Designing a minibinder against a Rhodovulum DUF995 protein

Let's begin with a leucine, which sits on a strand of our target with tyrosine, phenylalanine and isoleucine side chains from the binder gathered around it. The target is a DUF995 domain-containing protein from Rhodovulum, and the binder is an 81-residue miniprotein.

Here is the target: MILFVLAGCVDHTSSGAARGDAKFLSGDEILTKVIDQPLSTNVPSVWVFRSDGVEYSVGTKGHHWAAKGRWWLDGDVLCWQGVNNLLKTGRESGQILVTEITPYGPRCSRVVETPGGFEMTRTAKASSMQNWGLRKIDSMPAEPAVVVSQAEN

And here is the starting design: SIEELREDLERDIEWIADQVAAGKWEFDSLDISGYSPEVQDHLNYLMSFVYIALQNGLGGNVDYIRSRLYEFMDEFLEEIA

Predicted complex (target, then binder):
């Protein structure tokens, strides 16, 4: 039995840069093309949907966050849920400090194939960013350490 | 001076808050190139917080976002004073 949680999914189909003839991926195409394919994003960040059900991302270009969680498919819809860490560099040693811990999701999207990558709809409507722009990259980013609660032992 | 820096950061924070309230805020839309590297790093920290807040659907609570940005600014200015 495939453990597939159907948690009241909302279809956040991409609409921004997508054209009327957009090439939406099926669930099987997501598994073969998106899973285990390291991606860069227009946030900017790097993002991986790993075949064991883990997803993780790290802000790039001096940005101060890292995230880790789980992904699943609801048919042809990619969903994910996890925790963000806001990060600060300590003044003394350059030590990385976790200053905020913020859960996210579930967030769900169809995936549109584009030249060199993909697009997905961002779920935070208050943001002016309508779509995730995703580019395929060759380098697998390291999985970040992500703290899930302040009281963790 | 610390007071001149505070005034500049407060202006940037209010601009960010206005953009969030209008649904127009974009990551990296603020020009921070005129600041020192240490201040640029702090502004990137502030903008990373805004990114996380928006990902969690808090864009409609601009007063919360603004309040947190001022809190982080106050902490930063105390550190470098």
């Amino acid at each position: 039995m495939i453990l597939f949680v159907l948690a009241g999914c909302v279809d956040h189909t991409s609409s921004g840069a997508a054209r009327g003839d957009a090439k939406f991926l099926s669930g099987d195409e997501i598994l073969t093309k998106v899973i285990d394919q390291p991606l860069s994003t227009n946030v900017p960040s790097v993002w991986v949907f790993r075949s064991d059900g883990v997803e993780y991302s790290v802000g790039t270009k001096g940005h101060h966050w890292a995230a880790k969680g789980r992904w699943w498919l609801d048919g042809d819809v990619l969903c994910w849920q996890g925790v963000n860490n806001l990060l600060k560099t300590g003044r003394e040693s350059g030590q990385i400090l976790v200053t905020e811990i913020t859960p996210y999701g579930p967030r769900c999207s169809r995936v549109v194939e584009t030249p060199g990558g993909f697009e997905m709809t961002r779920t935070a409507k208050a943001s002016s960013m309508q779509n995730w722009g995703l580019r395929k990259i060759d380098s697998m980013p390291a999985e970040p350490a992500v703290v899930v609660s302040q009281a963790e032992n | 001076s610390i007071e001149e820096l505070r005034e500049d950061l407060e202006r940037d924070i209010e601009w960010i808050a206005d953009q969030v309230a209008a649904g127009k805020w974009e990551f990296d839309s603020l020009d921070i190139s005129g600041y020192s590297p240490e201040v640029q790093d702090h502004l990137n920290y502030l903008m990373s917080f805004v990114y996380i807040a928006l990902q969690n659907g808090l864009g409609g609570n601009v007063d919360y976002i603004r309040s947190r940005l001022y809190e982080f600014m106050d902490e930063f200015l105390e550190e470098i004073a």

That leucine is Leu86. The binder lays its second helix across it, while a loop reaches toward the target's Val43 and Pro44, and the third helix pairs charges with the target's Lys88 and Glu100. Every structure and every shift in binding I describe comes from computation, with nothing measured. Each variant makes swaps in the best binder so far, which I call the working design.

Variant 1. Following F27M/E38M, the binder is predicted to bind about as strongly as before. In its loop, methionine keeps Phe27's contacts with the target's Val43 and His63 but misses Pro44. On the second helix, Met38 gives up a salt bridge to the target's Arg91. The binder's Glu79 picks up that arginine, which may compensate. We keep the starting design.

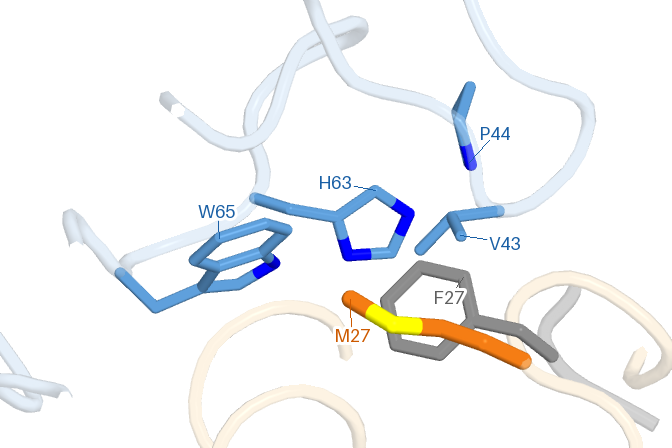
F27M beside the target's Val43, Pro44 and His63, with the old side chain gray, the new one orange and target residues blue. Here and below, any dashes link polar atoms that lie close in one sampled model; the discussion ignores those that don't recur across predictions.

Variant 2. The way I read the prediction, W25F/Q55N is a gain for binding. On the second helix, the shorter Asn55 keeps a backbone hydrogen bond to the target's Arg107 and adds a hydrogen bond to Arg122. Loop residue Phe25 only grazes the target's Ser128 here, while the binder's Ile52 gains contact with the target's Trp65. I can't divide the credit, and both swaps enter the working design.

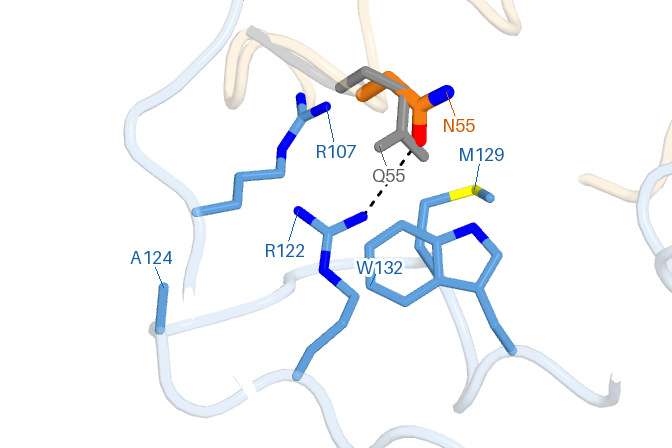
Q55N among the target's Arg107, Arg122, Met129 and Trp132.

Variant 3. The predicted effect of N44Y is that binding gets stronger. This second-helix position moves from touching the target's Gly62 to lying against Lys61, plausibly because a ring suits lysine's long carbon chain. The binder's Phe27 also settles against that lysine and Asp28 forms a salt bridge with it, though a contact with the target's His63 and a hydrogen bond to the His64 backbone disappear. We carry Tyr44 forward.

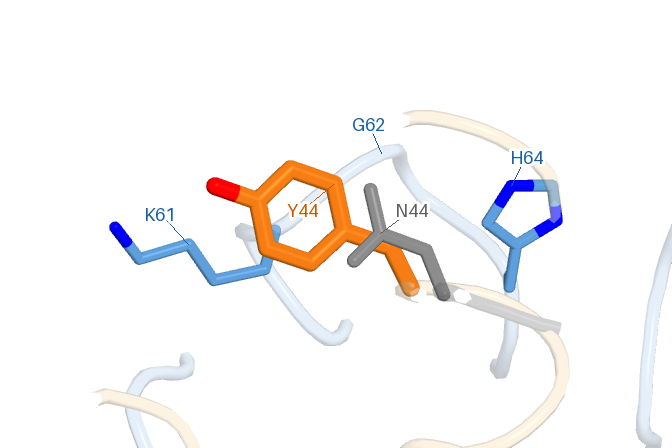
N44Y with the target's Lys61, Gly62 and His64.

Variant 4. The G23S/E38V swaps are roughly neutral for computed affinity. In the binder's loop, Ser23 loses glycine's backbone hydrogen bond with the target's Ser128, and Val38 cannot pair with the target's Arg91. Removing the charge at position 38 has now been tolerated twice, so that bridge looks dispensable. The working design stays.

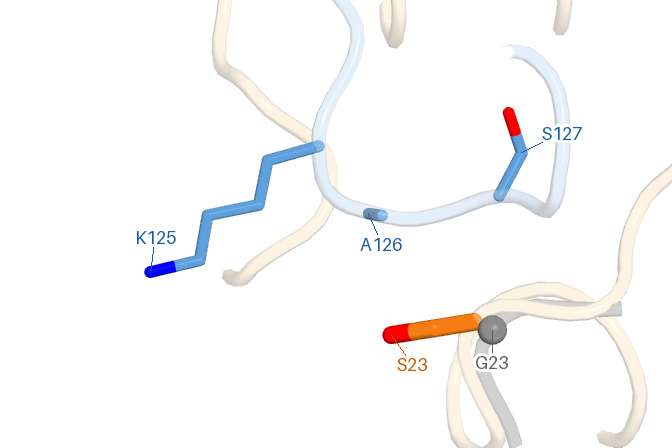
G23S near the target's Lys125, Ala126 and Ser127.

Variant 5. Against the target, K24S/D41H is predicted to perform far worse than the working design. The binder's Lys24 only brushes the target's Ser128, so I suspect position 41 on the second helix. Aspartate there nestles against the target's His64 and hydrogen bonds through both side chain and backbone, whereas histidine keeps only the backbone bond. We drop both swaps.

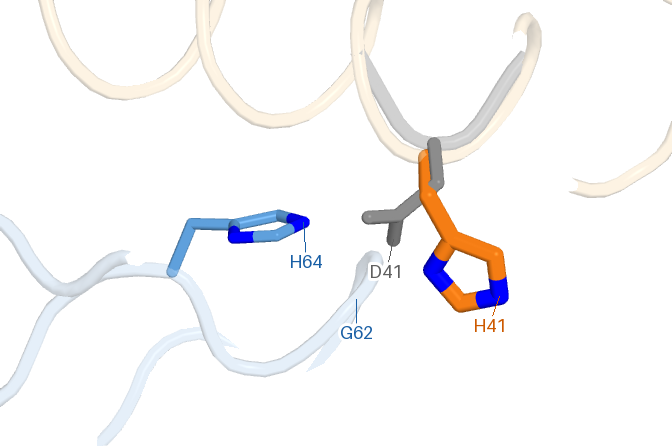
D41H beside the target's Gly62 and His64.

Variant 6. The F25S/Y45V variant loses a great deal of predicted affinity. From the second helix, Tyr45 spans the target's His64, Leu86, Leu87 and Lys88 and hydrogen bonds to Thr99. Valine reaches neither Leu87 nor Thr99, and the binder shifts. Its Ser25 trades a bond to the target's Ser128 for one to Gln130. The missing tyrosine seems the likelier cause, and neither swap stays.

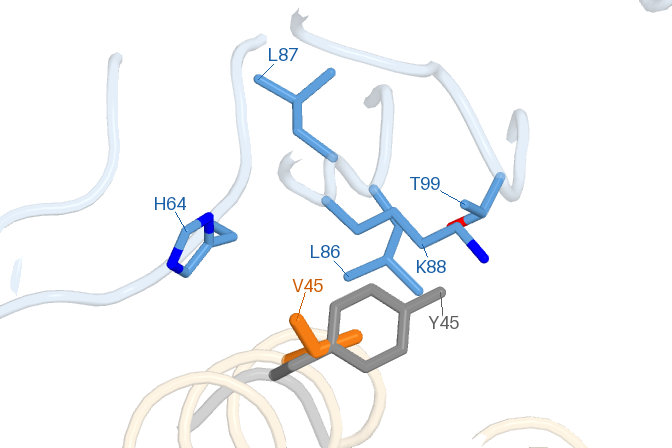
Y45V against the target's His64, Leu86, Leu87, Lys88 and Thr99.

Variant 7. Following D28E/Y44D/R68M, the binder is expected to bind far more weakly. Its Glu28 preserves the salt bridge to the target's Lys61, and Asp44 adds another, but the ring at 44 is gone. On the third helix, Met68 forfeits arginine's bridge to the target's Glu100. Either loss could outweigh the new charge pair, so we move on unchanged.

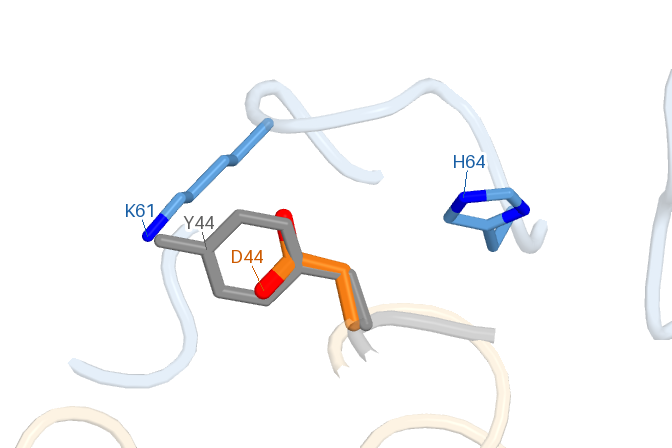
Y44D with the target's Lys61 and His64.

Variant 8. As I see it, D41T/F49M/E79D is a large loss for modelled binding. The binder's Thr41 lets go of the target's His64 entirely. Its Met49 still covers the target's Leu86, and Asp79, on the third helix, still pairs with the target's Lys88 while losing Arg91. Suspicion again falls on position 41, though it isn't isolated. We keep none of these.

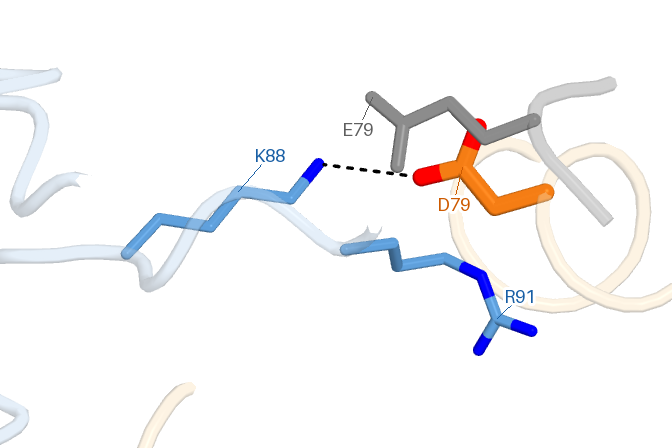
E79D beside the target's Lys88 and Arg91.

Variant 9. The expected effect of D28V/E38K/Y45M is that binding gets much weaker. No reliable bound arrangement emerges, so I can only reason from the old contacts. The swaps remove an acidic partner for the target's Lys61, put a positive charge near its Arg91, and take away the binder's broadly engaged Tyr45. The working design stands.

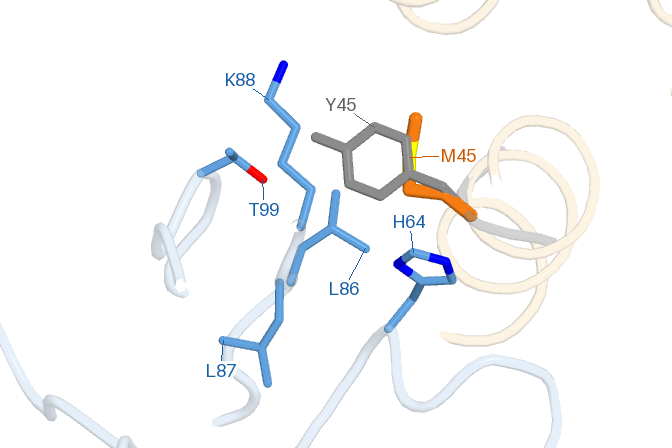
Y45M laid onto the earlier design's pose, near the target's His64, Leu86, Lys88 and Thr99.

Variant 10. The F27Y/I80E swaps reduce predicted affinity. In the loop, Tyr27 touches the same target residues as phenylalanine, namely Val43, Pro44 and Lys61. On the third helix, Glu80 turns a glancing contact with the target's Arg91 into a salt bridge. These contacts don't explain the decline, and we leave both swaps behind.

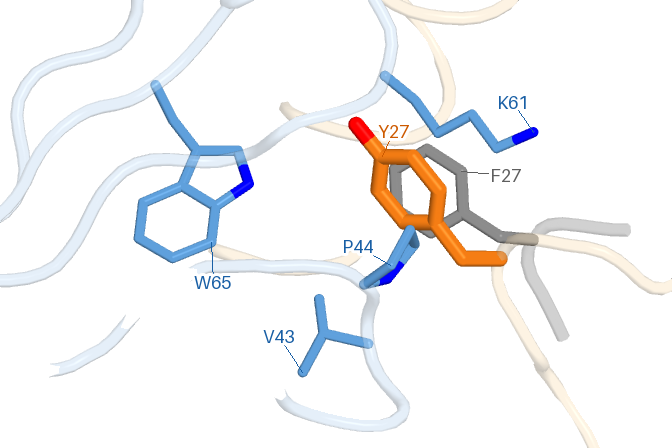
F27Y among the target's Val43, Pro44, Lys61 and Trp65.

Variant 11. Against the target, F27I/N56W/F72Y fares far worse in the prediction than the working design. The binder's Ile27 loses the target's Pro44 and Lys61, and its Tyr44 leaves that lysine too. On the second helix, Trp56 gains the target's Pro103 but sacrifices a hydrogen bond to Arg107. A new bond from third-helix Tyr72 to the target's Glu100 apparently cannot compensate. Nothing carries forward.

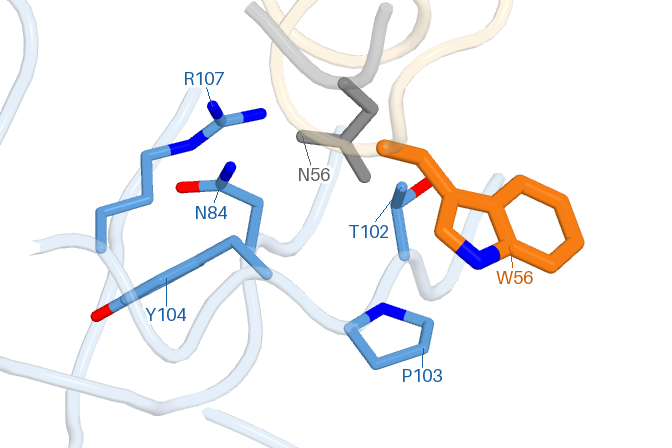
N56W near the target's Thr102, Pro103, Tyr104 and Arg107.

Variant 12. The G23Y/F25Q/S48F variant loses much of its computed affinity. Its placement on the target is too uncertain to give new contacts. In the working design, which we keep, little Ser48 on the second helix sits against the target's His64, so phenylalanine might crowd the interface. The loop swaps could also be responsible.

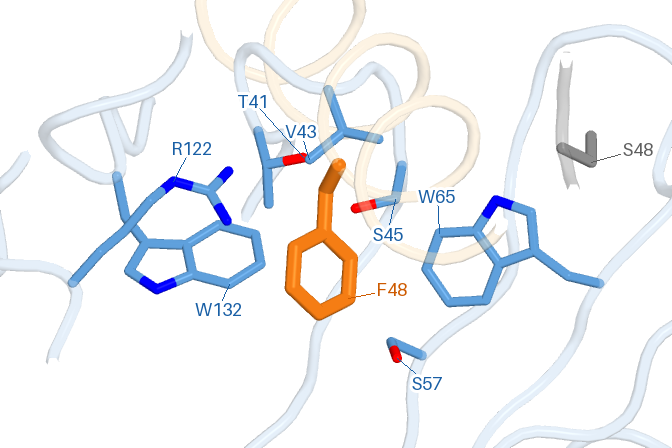
S48F laid onto the earlier design's pose, near the target's Val43, Trp65 and Trp132.

Variant 13. Following Y44D/I52W, predicted binding is far weaker. The binder's Asp44 again bridges to the target's Lys61 at the expense of a ring. On the same helix, Trp52 keeps the target's Leu86, hydrogen bonds to Thr102 and reaches Glu100, but loses isoleucine's contacts with Trp65 and Asn84. Both swaps may disturb a close fit, and neither is kept.

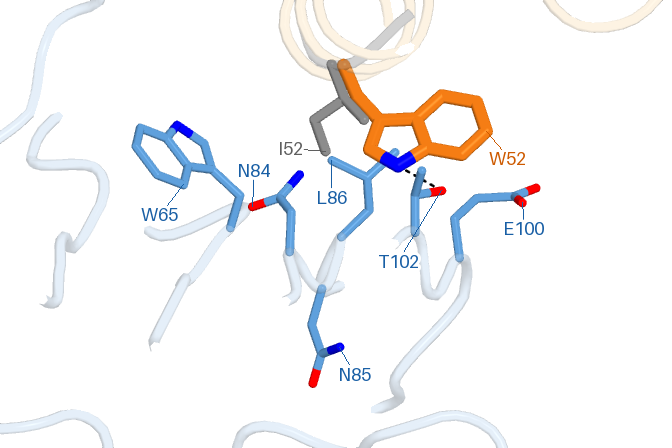
I52W among the target's Trp65, Asn84, Leu86, Glu100 and Thr102.

Variant 14. To my eye, F72K is a non-event for predicted binding. The binder's Phe72 hardly reaches the target's Leu86 and Glu100, whereas lysine forms a salt bridge with that glutamate. Perhaps the attraction only repays the cost of pulling charged groups away from water. The working design is unchanged.

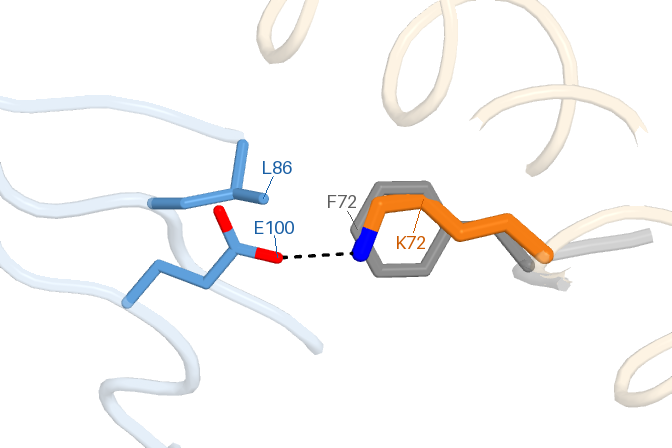
F72K beside the target's Leu86 and Glu100.

Variant 15. The computed effect of F25Y/R68K/F72K is that binding gets neither appreciably stronger nor weaker. Both new lysines pair with the target's Glu100, suggesting that lysine can stand in for the binder's Arg68 in this setting. Its Tyr25 loses the backbone bond to the target's Ser128 seen in the working design, with no evident net cost. We adopt none of them.

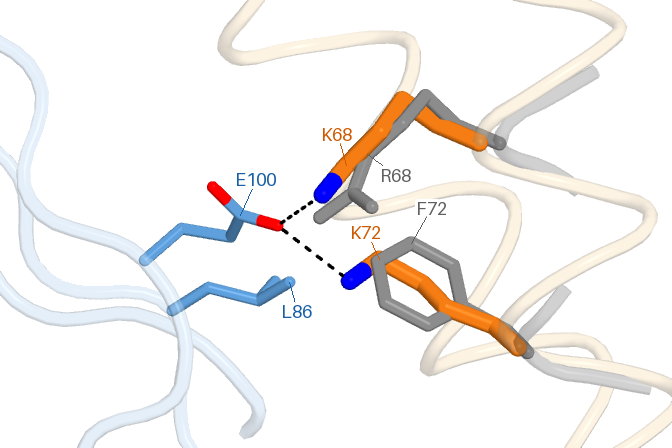
F72K and R68K with the target's Leu86 and Glu100.

Variant 16. The E26D/N55A swaps lower modelled affinity. Loop residue 26 loses only a faint touch on the target's Ser128. The binder's Ala55 has a backbone bond to the target's Arg122 but none to Arg107, and its Tyr51 slips from the target's Trp65 toward Pro44. I infer that asparagine's amide helps seat this end of the helix. We discard the pair.

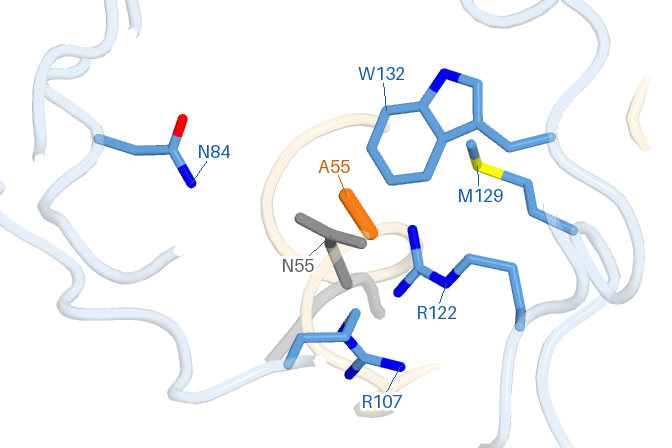
N55A among the target's Asn84, Arg107, Arg122 and Trp132.

Variant 17. Against the target, K24E/L58Q/F72K is predicted to perform better than the working design. The binder's Lys72 again bridges to the target's Glu100, while its loop residues Glu24 and Gln58 make no lasting contact. Since F72K alone is neutral, the loop swaps probably contribute, by themselves or together with it, though the contacts don't show how. All three join the working design.

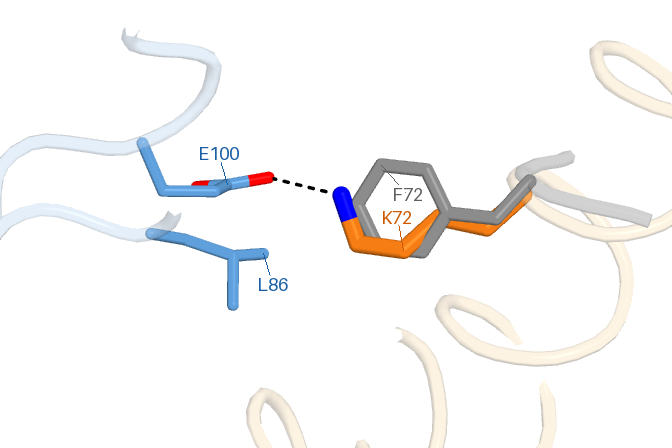
F72K near the target's Leu86 and Glu100.

Variant 18. The I52F variant loses predicted affinity. Phenylalanine keeps isoleucine's contacts with the target's Asn84, Leu86 and Thr102 and adds Asn85, Glu100 and Ile101. Yet the binder's Ser48, one turn away, comes off the target's His64. The larger ring may prop the helix away from the surface even as it touches more residues. We keep Ile52.

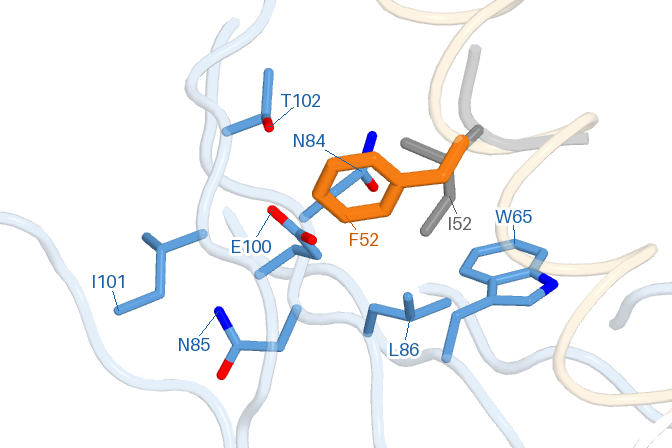
I52F against the target's Asn84, Asn85, Leu86, Glu100, Ile101 and Thr102.

The best design overall is therefore variant 17, which carries K24E/W25F/N44Y/Q55N/L58Q/F72K. It is predicted to bind far better than the start, with a confidently modelled interface.

Here is its sequence: SIEELREDLERDIEWIADQVAAGEFEFDSLDISGYSPEVQDHLYYLMSFVYIALNNGQGGNVDYIRSRLYEKMDEFLEEIA

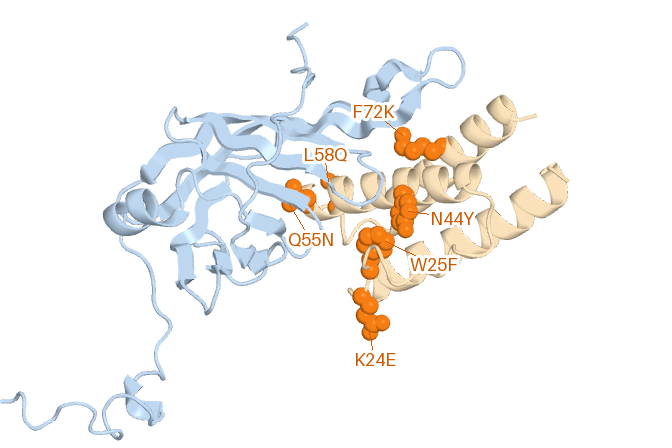
The whole final complex, with the target pale blue, the binder pale orange and side chains that differ from the start as orange spheres.

So what does this target want? The predictions favor an interface carried by the binder's second helix: Asp41 hydrogen bonding to the target's His64, and Tyr45, Phe49 and a compact Ile52 surrounding the target's Leu86. Farther along, they favor the binder's Tyr51 against the target's Val43 and Trp65, and small amides at 55 and 56 near the target's Arg107 and Thr102. The target's Lys61 appears to suit rings at binder positions 27 and 44 with an acid at 28, and Tyr44 is the one gain traced to a single swap.

At the edges, positive side chains at binder positions 68 and 72 complement the target's Glu100, and an acid at 79 meets its Lys88, although an added salt bridge is no guarantee of improvement. The predictions argue directly against an aromatic ring at binder position 52. With less certainty, because those swaps come in groups, they also argue against adding bulk at 48 or 56, replacing Asp41, or giving up the tyrosines at 44 and 45.